# Side-chain swaps in a minibinder against an Hsp90 ATPase activator homologue

The target was the Activator of Hsp90 ATPase homologue 1/2-like C-terminal domain-containing protein from Microbacteriaceae.

Target sequence, possibly a single domain of the protein: MTDDSLSLTVTSGTSVAAVWFALTDGRDGWWPELALEPEVGAAVRETWTEDGRERSADGHVTEAAPPNALGFVWQQATWPAPLHVRFVVEQAGGGSLVTVSEADFAQLPDGSVVRSAHEDGWAFHLTNLLAAASW

Starting minibinder: SAPLQKVVDEYKEAMVDIKKEIKEAKAIIKAGGDDVEAAIKLLAVLLKKEKAVYKKYNDKYIETHDELEAAQ

All structures and binding effects described here were computed rather than measured.

## Trial 1: Y54→F

Swapping Y54 for phenylalanine in the binder's second helix weakened the modelled interaction. The tyrosine had rested against the target's F21, G26, A132 and W135. Only a hydroxyl group was removed, but the variant could not be placed reliably on the target, leaving no new contacts to explain the loss. The starting design remained the running best.

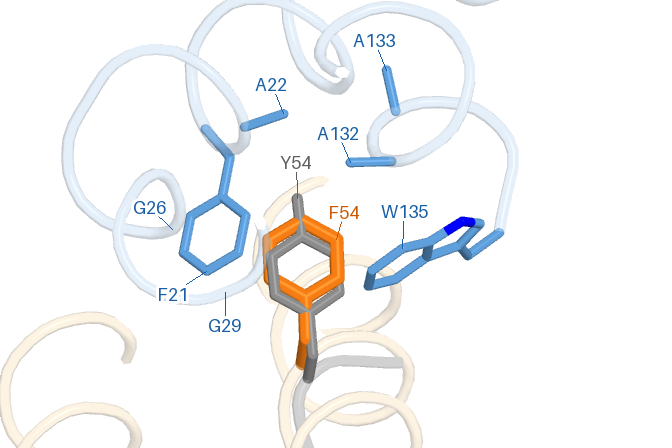
The binder's Y54→F swap, with the old side chain in gray, the new one in orange and target residues, including F21, G26, A132 and W135, in blue. Dashes in these pictures mark polar contacts in a single prediction; the discussion ignores those that don't recur across predictions.

## Trial 2: K55→M

The neighbouring binder swap, K55→M, gave a predicted loss and was dropped. The lysine had lain against the target's W135 and hydrogen-bonded to its backbone. Methionine is similarly long but its side chain cannot donate that bond, which may be why the variant had no dependable binding position.

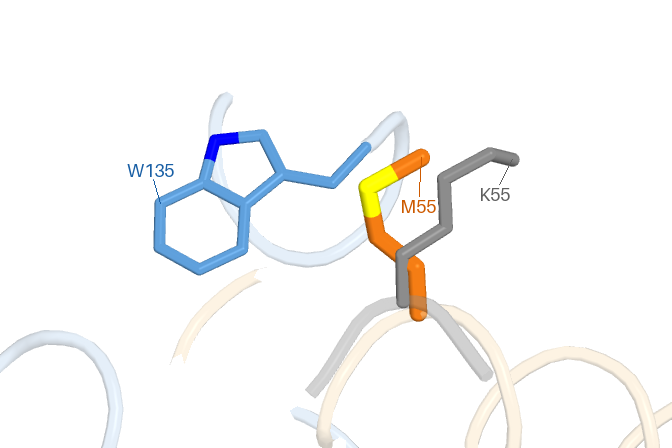
The K55→M swap beside the target's W135.

## Trial 3: V8→Y

With V8→Y in its first helix, the binder was far less likely to bind, by the model. Valine had touched D25 in a target loop, whereas the tyrosine variant's placement was uncertain. A large aromatic ring may not fit where the compact side chain sat, and valine stayed.

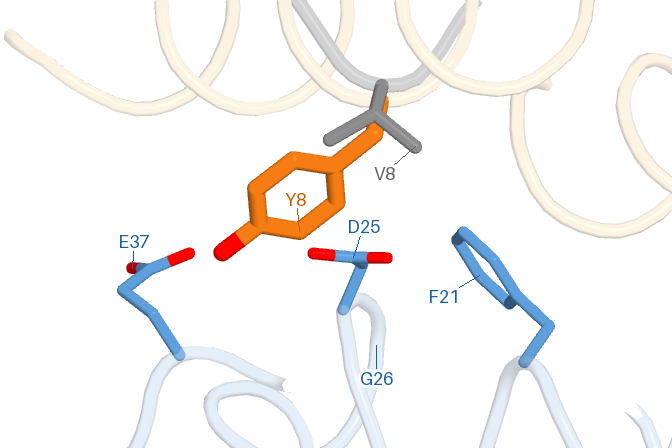
The V8→Y variant laid onto the earlier design's pose, near target residues F21, D25, G26 and E37.

## Trial 4: I62→V

A large predicted gain followed I62→V in the binder's second helix. Both side chains met A17 and A18 on a target helix, so the contacts alone did not explain the difference. Valine is one carbon smaller and perhaps let the helices sit together more comfortably. This variant became the running best.

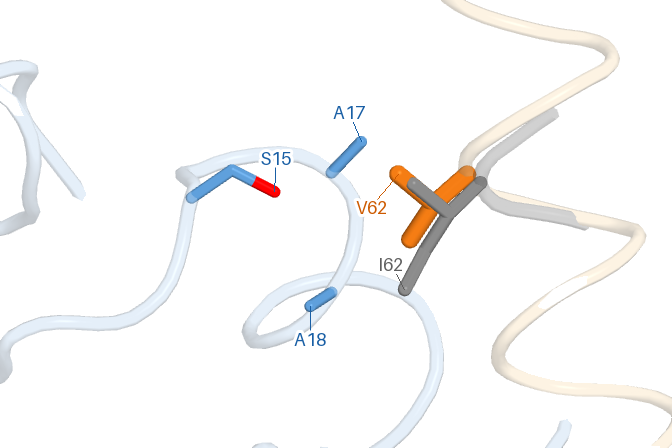
The I62→V swap with target residues S15, A17 and A18.

## Trial 5: K19→G

The modelled interaction became much weaker with K19→G in the binder's first helix, so lysine was retained. In the running best it had leaned on the target's D28 and hydrogen-bonded to that residue's backbone. Glycine made no lasting contact, and its flexibility may also have destabilized the helix.

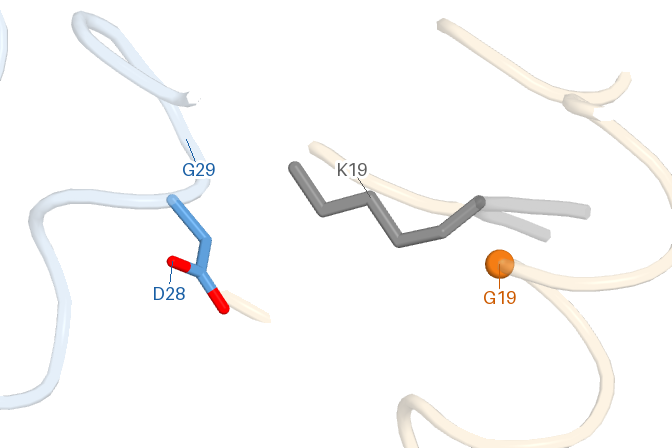
The K19→G swap near the target's D28 and G29.

## Trial 6: H65→I

Replacing H65 with isoleucine, late in the binder's second helix, produced a large predicted loss. Histidine had contacted the target's A17, while the variant yielded no trustworthy complex. Isoleucine branches close to the backbone and may have fitted this spot less well than a flat ring. The swap was discarded.

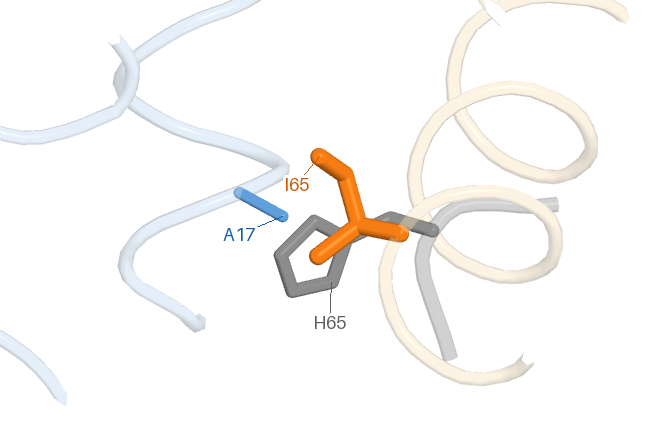
The H65→I swap next to the target's A17.

## Trial 7: K12→S

By the model, K12→S in the first helix left the binder much less likely to bind. Lysine had formed a salt bridge with E37 in a target loop. Serine, short and uncharged, kept no steady contact, suggesting that reach and positive charge mattered here. The running best kept its lysine.

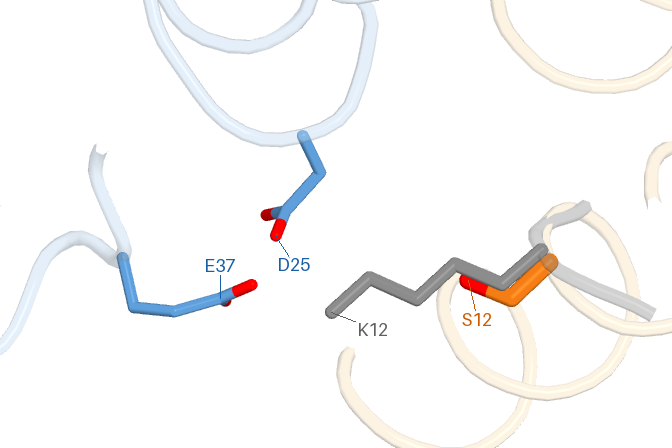
The K12→S swap with the target's D25 and E37.

## Trial 8: Y61→F

The swap Y61→F in the binder's second helix left the modelled interaction essentially unchanged. Either ring lay against the target's W20 and F21, so the tyrosine hydroxyl appeared to add little at this aromatic patch. The swap was not carried forward.

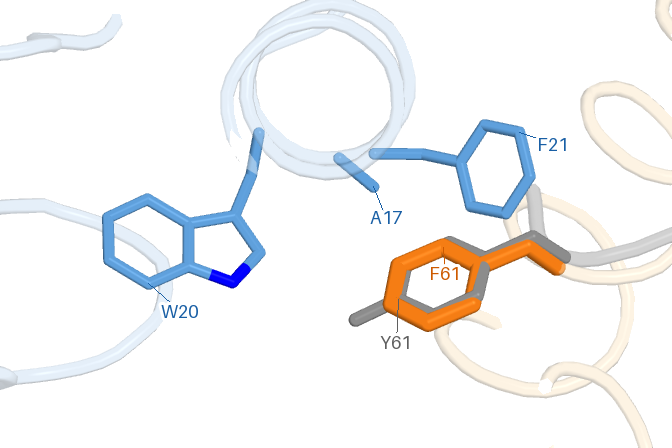
The Y61→F swap among target residues A17, W20 and F21.

## Trial 9: N58→F

Neither a clear predicted gain nor a loss came from N58→F, also in the binder's second helix. Asparagine had touched the target's F21 and hydrogen-bonded to the backbone of its A133. Phenylalanine gave up the bond and packed against target residues A18, F21 and A133, while the binder's V62 lost contact with the target's A17. These changes may have cancelled out, and asparagine stayed.

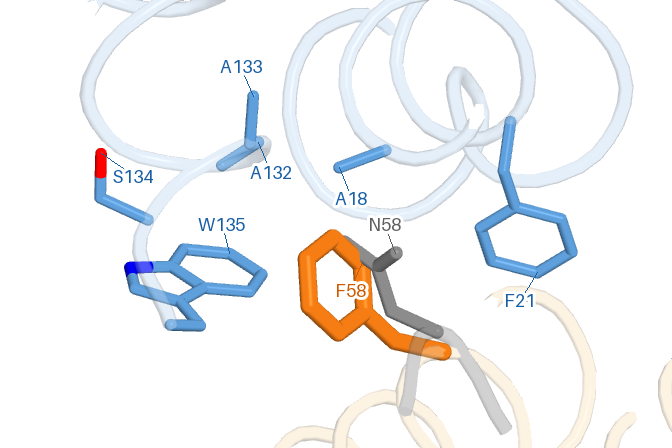
The N58→F swap with target residues including A18, F21 and A133.

## Trial 10: Y54→A

Cutting the binder's Y54 back to alanine greatly weakened the modelled interaction. In the running best, tyrosine had spanned the target's F21, G26, A132 and W135 and hydrogen-bonded to the A132 backbone. A methyl group probably could not fill so broad a site. The variant had no reliable placement and was set aside.

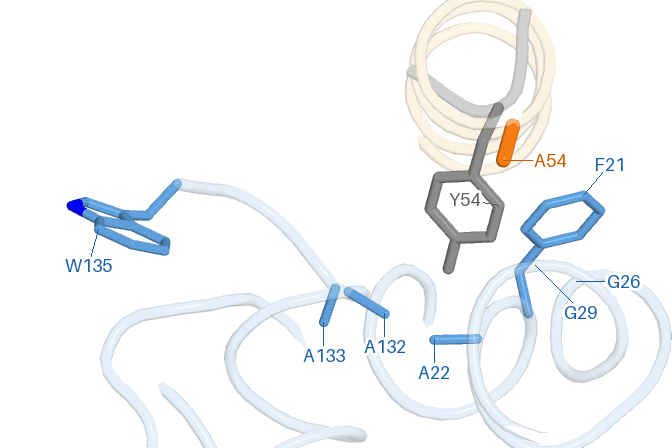
The Y54→A swap facing target residues including F21, G26, A132 and W135.

## Trial 11: Y54→F

Made again, now in the binder carrying V62, Y54→F gave a predicted gain. Phenylalanine lost the hydrogen bond to the target's A132 but kept the tyrosine's packing partners and added the target's A22 and W30. The binder's N58 also gained contact with the target's A18. Without its hydroxyl, the ring may have settled further into this largely nonpolar site.

The same swap had been a predicted loss in trial 1, where the only other difference was isoleucine at binder position 62, so its effect depended on that residue. The running best now carried Y54→F/I62→V.

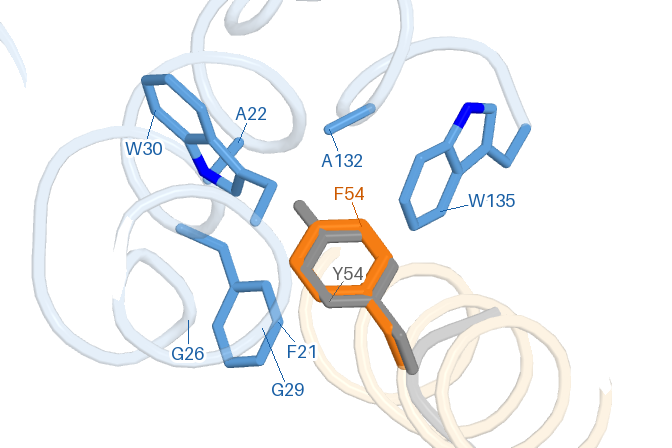
The Y54→F swap amid target residues including F21, A22, W30, A132 and W135.

## Trial 12: Y61→V

After Y61→V, the model rated the binder far less likely to bind. Valine still touched the target's F21, as tyrosine had, but the binder's V62 parted from the target's A17. That contact had also vanished in trial 9 without a net cost, so it was an incomplete explanation. Since phenylalanine had been tolerated at position 61, the aromatic ring probably mattered. Tyrosine was retained.

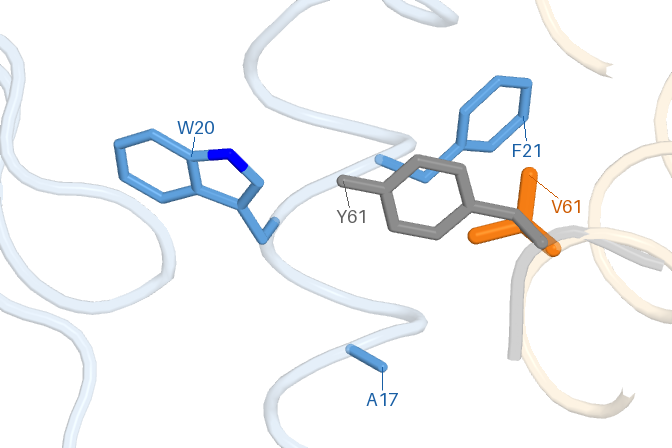
The Y61→V swap beside the target's A17, W20 and F21.

## Trial 13: M15→Q

The modelled interaction held about level with M15→Q in the binder's first helix. Methionine had only grazed the target's G29, and glutamine found no consistent partner, suggesting that the position contributed little in this design. The binder's F54 lost contact with the target's W30 at no evident cost. The running best was unchanged.

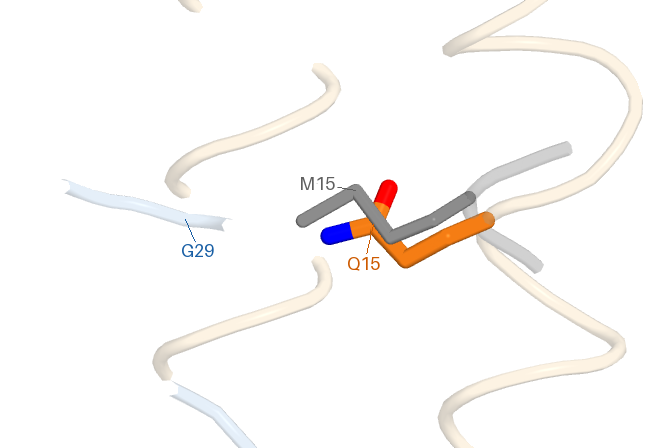
The M15→Q swap near the target's G29.

## Trial 14: Y11→V

The swap Y11→V in the binder's first helix brought a steep predicted loss and was rejected. Tyrosine had packed against the target's F21 and G26, with hydrogen bonds to its D28 and to the backbone of its G26 and G29. Valine offers neither a ring nor a hydroxyl to hold this loop, a plausible reason why no convincing complex emerged.

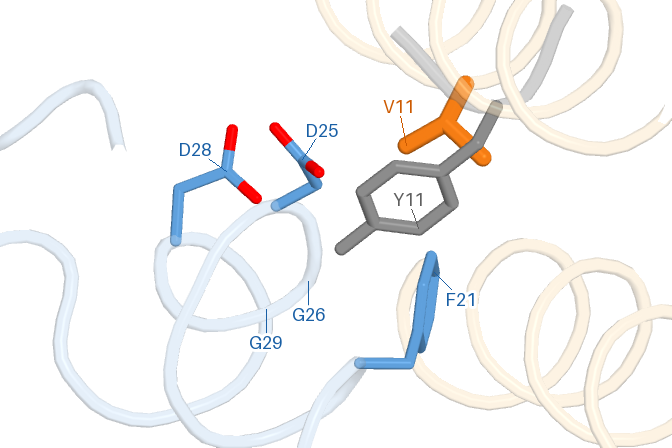
The V11 variant from Y11→V laid onto the earlier design's pose, with target residues F21, D25, G26, D28 and G29.

## Trial 15: K51→S

With K51→S in the binder's second helix, the modelled interaction was far weaker. Lysine had lain against the target's W135, and serine kept no stable contact. The binder's F54 and N58 also lost touch with the target's W30 and A18, respectively. A long, positively charged side chain suits a tryptophan ring and may have steadied the surrounding interface. Lysine stayed.

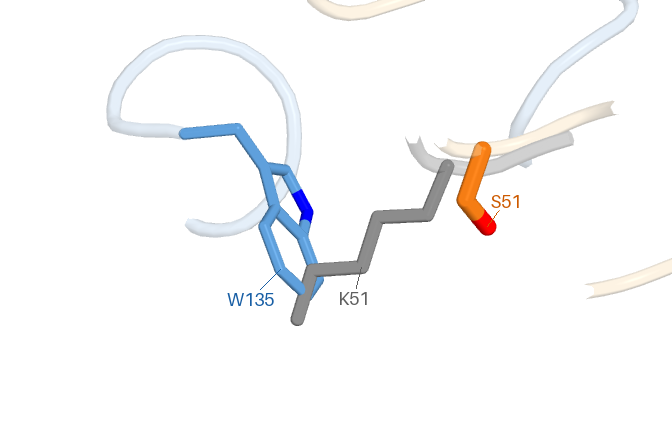
The K51→S swap next to the target's W135.

## Trial 16: E50→R

The swap E50→R in the second helix made the binder much more likely to bind, by the model, and was kept. Glutamate had only brushed the target's D28 and G29, whereas arginine rested on G29 and hydrogen-bonded to its backbone.

Nearby, the binder's M15 gained contact with the target's D28, and the binder's F54 with the target's G29. The binder's K19 exchanged its hydrogen bond to the D28 backbone for a salt bridge with the same target residue. Replacing a negative charge with a longer, positive side chain probably suited this acidic loop and let neighbouring residues engage it.

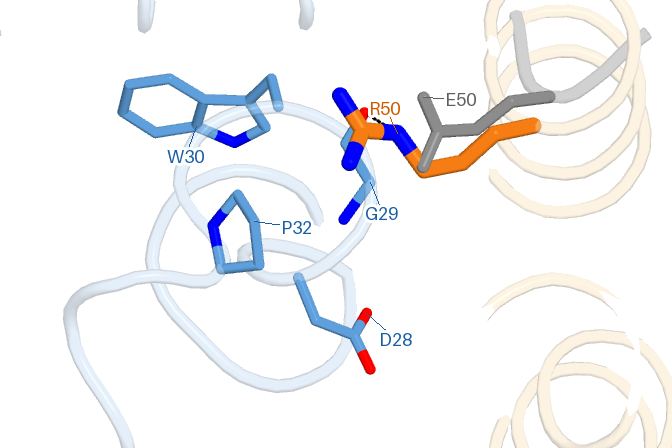
The E50→R swap with target residues D28, G29, W30 and P32.

## The design with E50→R/Y54→F/I62→V

The best design in the series carried E50→R/Y54→F/I62→V. It showed a large predicted gain over the start, and its interface was modelled with confidence.

Final sequence: SAPLQKVVDEYKEAMVDIKKEIKEAKAIIKAGGDDVEAAIKLLAVLLKKRKAVFKKYNDKYVETHDELEAAQ

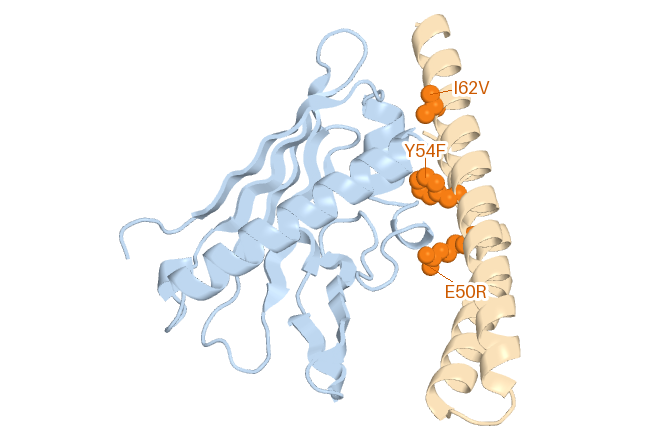
The whole final complex, with the target in pale blue, the binder in pale orange and the side chains changed by E50→R/Y54→F/I62→V as orange spheres.

## What this target wants from a binder

Along the target's acidic loops, the predictions favored long, positive binder side chains: K12 for the target's D25 and E37, K19 for its D28, and R50 for the backbone of its G29. Tyrosine at binder position 11 linked this polar region to the target's F21 through ring packing and hydrogen bonds.

On the nonpolar surface around the target's F21, the predictions favored aromatic rings at binder positions 54 and 61. Either tyrosine or phenylalanine served at 61, while phenylalanine was preferred at 54 only with valine at 62. The binder's V62 and H65 covered the target's A17, and its K51 and K55 engaged the target's W135. Binder positions 15 and 58 tolerated the one alternative tried at each.

The predictions argued against trimming binder positions 11, 12, 19, 51, 54 or 61 to small residues. They also disfavored extra bulk at 8 or 62, glutamate at 50, methionine at 55 and isoleucine at 65.